# Mutating a nanobody against a 3'-5' exonuclease

The surface covered by this nanobody lay along one helix of a 3'-5' exonuclease from Enterobacteriaceae. It took in the loop after that helix, the N-terminal stretch and the end of a second helix, and it mixed many acidic side chains with a few hydrophobic ones.

Target sequence: ITSTSRLWHHLMIDLETMGKNPDAPINSLAGKFFDPATGEMGPEFSKTIDLETAGGVIDRDTIKWWLKQSREAQSAILTDEIPLDDALLQLREFIDENFGEFFVQVWGNGANFDNVILRRSYERQEIPCPWRYTNDRDVRTIVALGLVMDFDARSVITFEGERHNALHDARYQAKYVSAIWQKLFPNQADF

Starting nanobody: QVQLVESGGGLVQAGGSLRLSCAVSGRTKYATLMGWFRQAPGKEREFVAGIRRASGKTYVADSAKGRFTISRDNAKNSVYLQMDSLKPEDTALYYCAAPENPRQFIKDQPSEYDYWGQGTQVTVSS

Predicted starting complex, target first:
Amino acid sequence: ITSTSRLWHHLMIDLETMGKNPDAPINSLAGKFFDPATGEMGPEFSKTIDLETAGGVIDRDTIKWWLKQSREAQSAILTDEIPLDDALLQLREFIDENFGEFFVQVWGNGANFDNVILRRSYERQEIPCPWRYTNDRDVRTIVALGLVMDFDARSVITFEGERHNALHDARYQAKYVSAIWQKLFPNQADF
Amino acid sequence: QVQLVESGGGLVQAGGSLRLSCAVSGRTKYATLMGWFRQAPGKEREFVAGIRRASGKTYVADSAKGRFTISRDNAKNSVYLQMDSLKPEDTALYYCAAPENPRQFIKDQPSEYDYWGQGTQVTVSS
């Protein structure tokens, strides 16, 4: 290993879940490092969670919603599952490899959903959460700022991949958050 | 809170092989990075190889690349260093180590590791 690896300060997360409540079980957990000032996309993380290990509180409306999704979307959350605690430990390692735990800025859509549910999963497993709550960042807030500026980044940035795939959603969110960031803070190369 | 015990060292002729083991105990859920270091007489400790226990991702120093392989067995809470094509310059006391601080970016520096085993001697003869 070397002591000079590229550092990434922003992590976009996206979850697929079996509920909308703060204690919902996670089906799929994805993360995408990115640099919003330059638009560069960094390393990514994607794991499907074995629901028998996920814990938490299932919402019946969310189950009904999943039953209506495409065969591909349903199959994706049931393929290559790992235990929740393994996934949470691997995400900690992923963050540590690419930036420092507790200092990384973590974006959710919104933070009151993705960040809260993920933090609660860490708490249930008694694994330290790898970022501080003061570093929660919210996709919905920056999107709203873009719209005040008459810039709807989601209308100009093309979605690629499958909707309701956590990794593909995280990639897309990182791209359009970056586009809005650059409108708000032109000529900023660092955060 | 993490305890580390090395084993598997010994005397071997150049070109031979050894497999070192590091048994991990105590509060092992948080000891997710493990490293092997070595110290030859009169020299400072140097990084040999490291492994992320959860993901299995490995790191190998340039001096050991292609010759040494690090692996883990999480069911036995153990980490292994397979050393092949040994050379006399590999003679050293070999340590396994783990950091306490999860925010360590500099994985090849001994000062970043808080828990150390007592070491196992590897001697490679010509």

All structures and binding changes described here were computed, and none was measured. Residues are numbered sequentially along each chain, without an antibody numbering scheme. Each mutant was built on, and compared with, the working design, meaning the best one up to that point. Mutations always refer to the nanobody.

## 1. Arg52Met

Arg52Met, in CDR2, was expected to hurt. It replaced a positive side chain with a neutral one, but neither the starting nanobody nor the mutant could be placed reliably on the target, so no contact explained the result.

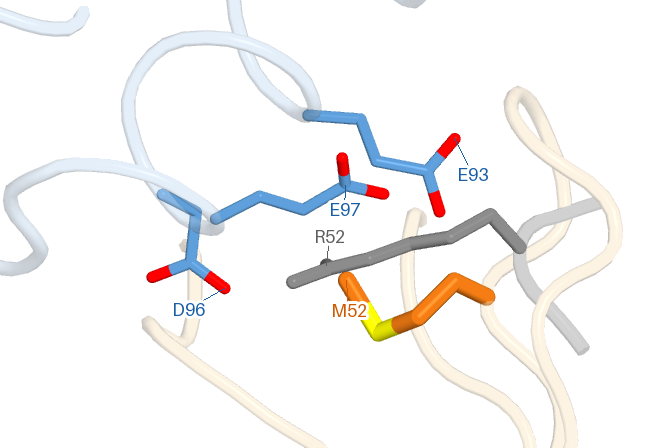
Arg52Met is shown near target Glu93, Asp96 and Glu97, with the old side chain gray, the new one orange and target residues blue. Here and below, any dashes link polar atoms that lie close in one sampled model; the text counts only contacts that most of the models share.

## 2. Tyr59Lys + Pro102Glu

Tyr59Lys in CDR2 and Pro102Glu in CDR3 together gave a predicted loss. The binding position remained uncertain. An added carboxylate might suit an acidic surface poorly, but the two mutations were not separated.

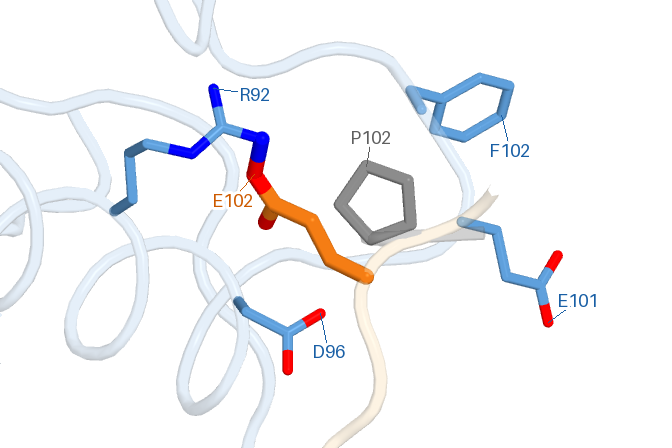
Pro102Glu is shown with target Arg92, Asp96, Glu101 and Phe102.

## 3. Pro102Val

Pro102Val was also expected to hurt. Valine kept the position nonpolar while removing proline's restraint on the CDR3 backbone. With no dependable model of the complex, the cause stayed open.

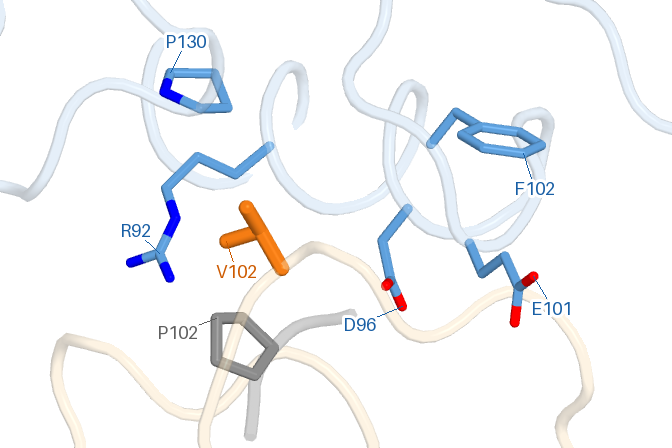
Pro102Val is shown with target Arg92, Asp96, Glu101, Phe102 and Pro130.

## 4. Arg53Trp

Arg53Trp, in CDR2, produced a predicted gain and became the working design. The nanobody now took up a well-defined position, with a backbone hydrogen bond from Trp53 to target Glu93. Because that bond did not involve the indole ring, tryptophan may have acted indirectly, by favoring a suitable loop shape.

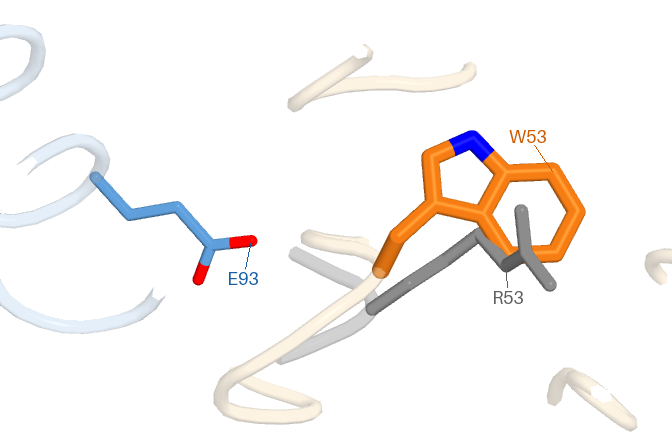
Arg53Trp is shown beside target Glu93.

## 5. Ala54Leu

Ala54Leu brought a large predicted loss. In CDR2, Ala54 had nestled against target Leu89 and Gln90 while its backbone hydrogen-bonded to Glu93. With leucine, the complex could no longer be modelled with confidence, suggesting too little room for a larger side chain.

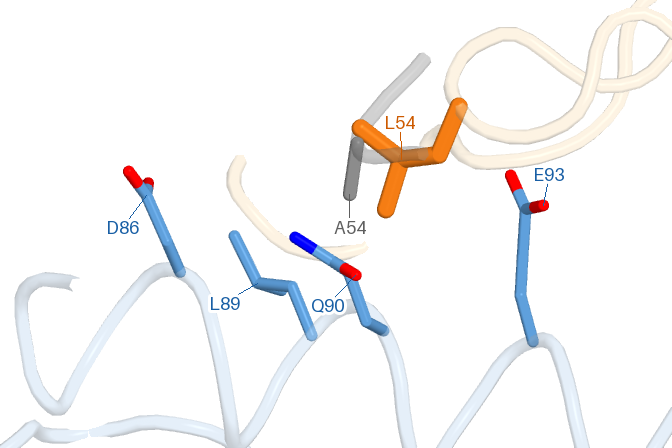
Ala54Leu is shown with target Asp86, Leu89, Gln90 and Glu93.

## 6. Lys29Arg + Ile106Leu

Lys29Arg + Ile106Leu was expected to help, and both mutations were carried forward. In CDR1, Lys29 had hydrogen-bonded to the backbone of target Gln125. Arg29 kept that bond, added a salt bridge to Asp85 and lay against Ile127, as its broad guanidinium group can serve several partners at once.

Position 106 in CDR3 made no lasting contact with either side chain, and nanobody Asp108 lost a hydrogen bond to the backbone of target Ile1. The contacts pointed toward Arg29, although neither mutation was tested alone.

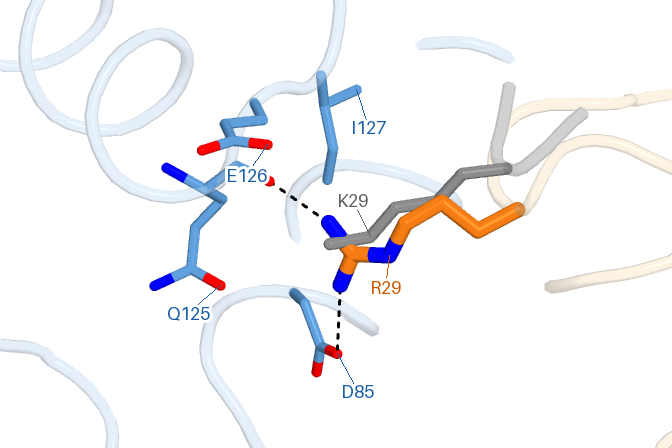
Lys29Arg is shown with target Asp85, Gln125, Glu126 and Ile127.

## 7. Arg29Gln

Arg29Gln was expected to hurt badly. Gln29 held none of arginine's contacts with target Asp85, Gln125 and Ile127. Glutamine can donate hydrogen bonds but is shorter and uncharged, so this site probably needed both reach and positive charge.

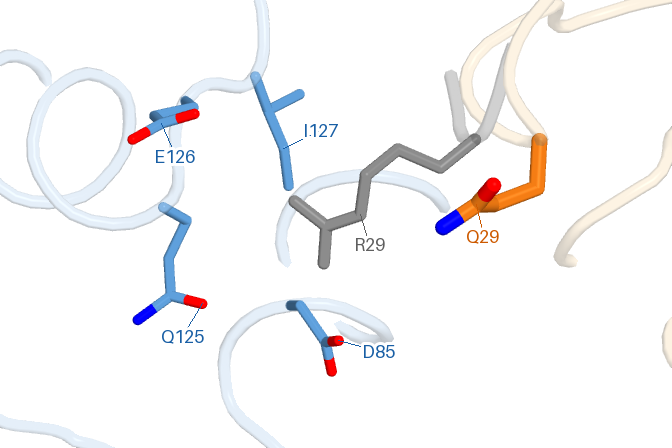
Arg29Gln is shown with target Asp85, Gln125, Glu126 and Ile127.

## 8. Thr32Leu

A predicted gain followed Thr32Leu, which joined the working design. In CDR1, Thr32 had touched only target Glu93, whereas Leu32 spread across Arg92, Glu93 and Asp96. Charged side chains have nonpolar stems, and the larger leucine probably covered these better.

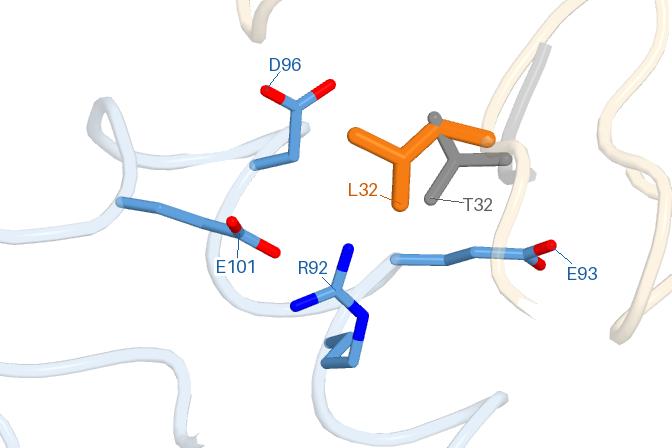
Thr32Leu is shown with target Arg92, Glu93, Asp96 and Glu101.

## 9. Arg52Met + Lys107Arg

Arg52Met + Lys107Arg came out as a predicted loss. Arg52 had rested against target Glu93 and Asp96 and formed a salt bridge with the latter, while Met52 retained only the Glu93 contact.

In CDR3, Lys107 had grazed target Glu97, and Arg107 instead paired with Asp96, apparently without making up the deficit. Nanobody Pro102 also lost contact with target Glu101, and nanobody Phe105 with target Phe99.

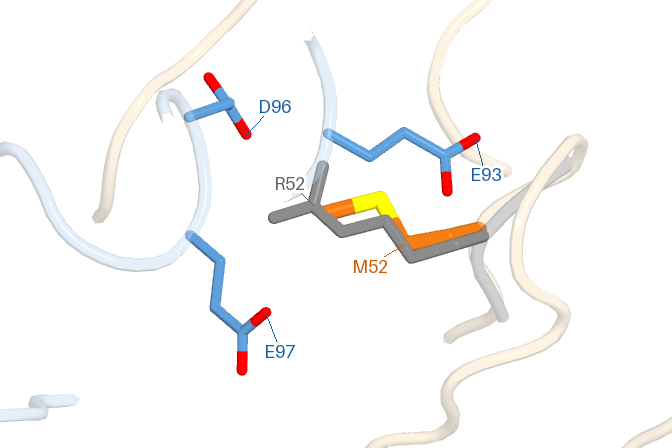
Arg52Met, from the double mutant, is shown with target Glu93, Asp96 and Glu97.

## 10. Arg52Met

Alone on the working design, Arg52Met was again expected to hurt. Methionine still touched target Glu93 but could not replace the salt bridge to Asp96, which suggested that the charge mattered. Nanobody Ala54, Pro102 and Phe105 also lost their packing against target Glu93, Glu101 and Phe99, respectively.

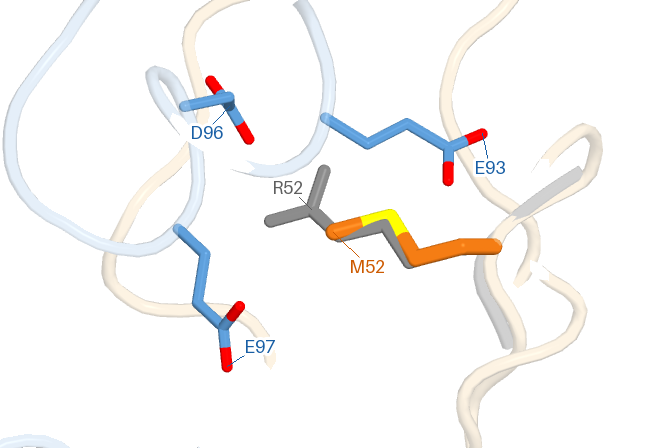
Arg52Met is shown with target Glu93, Asp96 and Glu97.

## 11. Arg52Met + Gln104Pro

For Arg52Met + Gln104Pro, the predicted loss was large. Met52 again gave up target Asp96, which Pro104 only brushed from a CDR3 position that had made no lasting contact before. Nanobody Leu32 parted from target Arg92, and Pro102 from target Glu101. Proline may have restricted the loop's ability to adjust to the missing salt bridge.

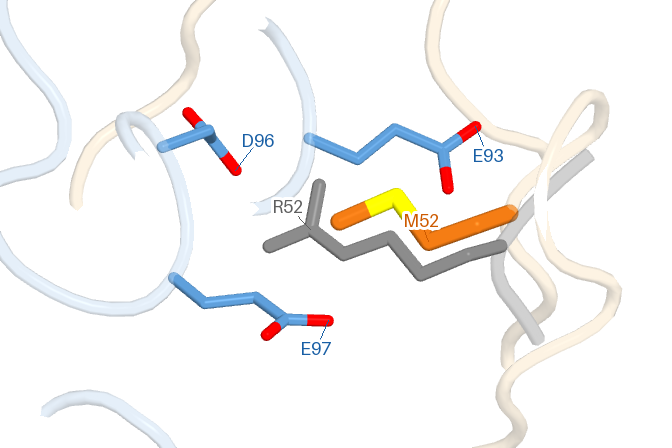
Arg52Met, from the mutant with Gln104Pro, is shown with target Glu93, Asp96 and Glu97.

## 12. Ser55Thr + Pro99Arg

Ser55Thr + Pro99Arg was expected to hurt. In CDR2, Thr55 preserved serine's contact with target Gln90 and its backbone and side-chain hydrogen bonds to Glu93. In CDR3, Arg99 formed a salt bridge to target Asp96 where proline had made no stable contact, while nanobody Phe105 lost target Phe99. These contacts did not readily explain the loss, though threonine's extra methyl may have crowded the turn.

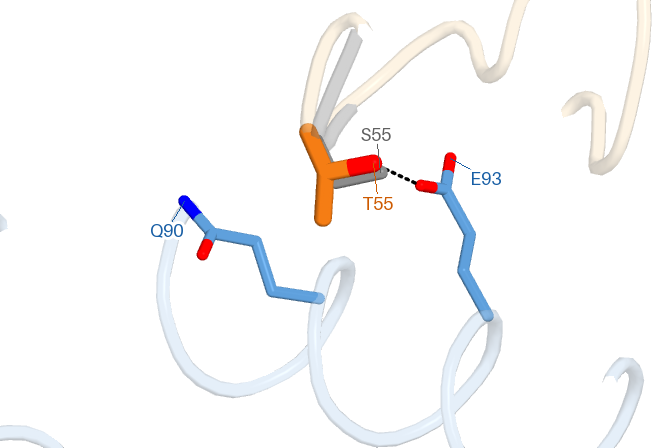
Ser55Thr is shown with target Gln90 and Glu93.

## 13. Gln104Pro

Gln104Pro alone left predicted binding about the same and was not kept. Glutamine had stayed clear of the target, proline just skimmed its Asp96, and nanobody Phe105 lost target Phe99. Proline thus seemed tolerable here while Arg52 was present.

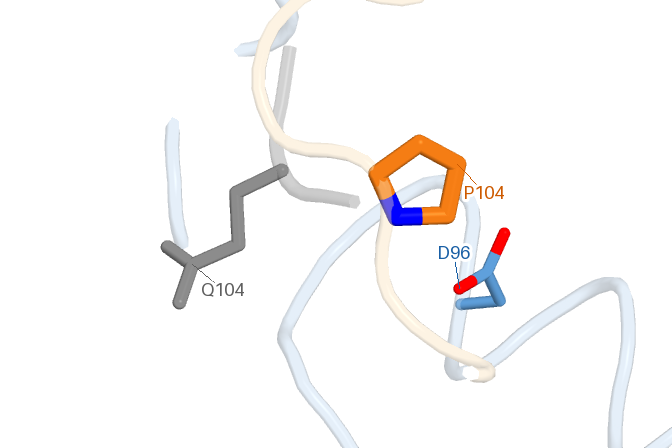
Gln104Pro is shown near target Asp96, with the old nanobody laid onto the new pose.

## 14. Arg52Met + Arg103Gly

Arg52Met + Arg103Gly led to a large predicted loss. The salt bridge from position 52 to target Asp96 disappeared again. In CDR3, Arg103 had only lightly touched Asp96, and Gly103 made a backbone hydrogen bond to it. Removing a second positive charge near this acidic patch, or loosening the loop, may have deepened the loss, but Arg103Gly was not tested alone.

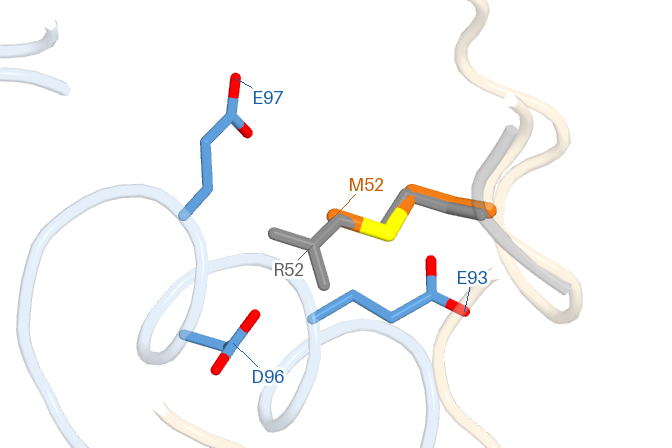
Arg52Met, from the mutant with Arg103Gly, is shown with target Glu93, Asp96 and Glu97.

## 15. Lys107Arg

Lys107Arg made essentially no predicted difference, and the working design stood. Arginine kept the charge and, like lysine, made only glancing contact with target Glu97. Nanobody Phe105 lost target Phe99, at no evident cost.

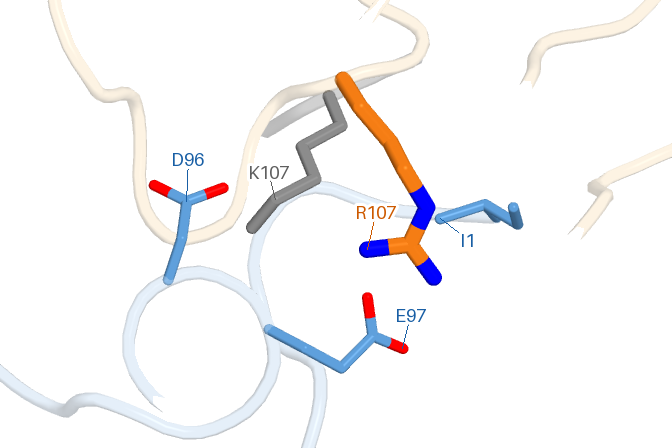
Lys107Arg is shown with target Ile1, Asp96 and Glu97.

## 16. Pro99Arg + Lys107Arg

Pro99Arg + Lys107Arg was expected to help, and the pair entered the working design. Arg99 added a salt bridge to target Asp96 from a previously idle position, and Arg107 exchanged the faint Glu97 contact for a hydrogen bond to target Ser3. Packing was lost between nanobody Ala54 and target Glu93, and between nanobody Phe105 and target Phe99.

Since Lys107Arg alone had been neutral, Arg99 probably contributed. However, the same salt bridge had accompanied a predicted loss alongside Ser55Thr, so its value seemed to depend on context.

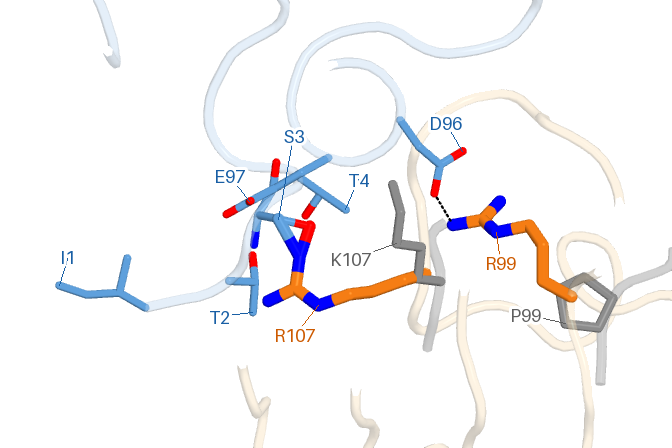
Lys107Arg and Pro99Arg are shown with target Ile1, Thr2, Ser3, Thr4, Asp96 and Glu97.

## 17. Tyr30Ser + Phe105Asp

Tyr30Ser + Phe105Asp was expected to hurt severely. In CDR1, Tyr30 had lain against target Arg92 and Pro128. Ser30 still touched Pro128 but met Arg92 through a backbone hydrogen bond. In CDR3, Phe105 had covered target Leu7, whereas Asp105 hovered at the edge of Thr4, Ser5, Asp96 and Glu97.

Nanobody Arg29 moved closer against target Asp85 but lost Gln125 and Ile127. Lost aromatic packing and repulsion between carboxylates were both plausible causes, and neither mutation could be singled out.

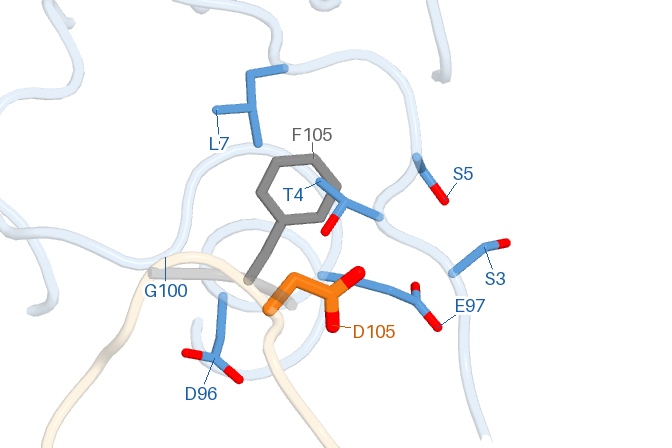
Phe105Asp is shown with target Ser3, Thr4, Ser5, Leu7, Asp96, Glu97 and Gly100.

## The final design

Mutant 16 was the best overall, carrying Lys29Arg + Thr32Leu + Arg53Trp + Pro99Arg + Ile106Leu + Lys107Arg. It showed a large predicted gain over the start and a confidently modelled interface.

Final nanobody: QVQLVESGGGLVQAGGSLRLSCAVSGRTRYALLMGWFRQAPGKEREFVAGIRWASGKTYVADSAKGRFTISRDNAKNSVYLQMDSLKPEDTALYYCAARENPRQFLRDQPSEYDYWGQGTQVTVSS

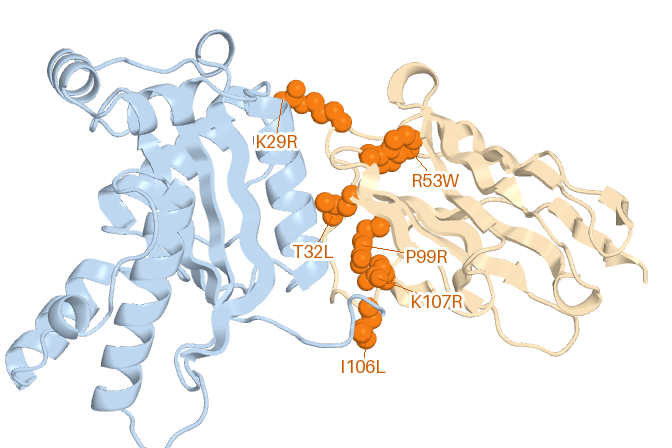
The final complex is shown with the target pale blue, the nanobody pale orange and side chains that differ from the start as orange spheres.

## What this target wants from a binder

The predictions favored long, positive side chains facing the target's acids. Nanobody Arg29 paired with target Asp85, Arg52 and Arg99 with Asp96, and the unmutated Lys57 with Glu97. Single mutations gave the clearest support for Arg29 and Arg52. Charge was not favored everywhere, since tryptophan did better than arginine at position 53.

The favored CDR2 turn hydrogen-bonded to target Glu93 through the backbone of Trp53, Ala54 and Ser55, with the small alanine fitting against target Leu89 and Gln90. Around it, nonpolar and aromatic groups supplied packing: Leu32 against target Arg92 and Asp96, Tyr30 against Arg92 and Pro128, Pro102 against Glu101 and Phe102, and Phe105 against Leu7. Nanobody Arg103 added a backbone hydrogen bond to the backbone of target Glu101.

The predictions argued against bulk at nanobody position 54, neutral replacements for Arg29 or Arg52, and trading the aromatics at 30 and 105 together for small polar or acidic residues.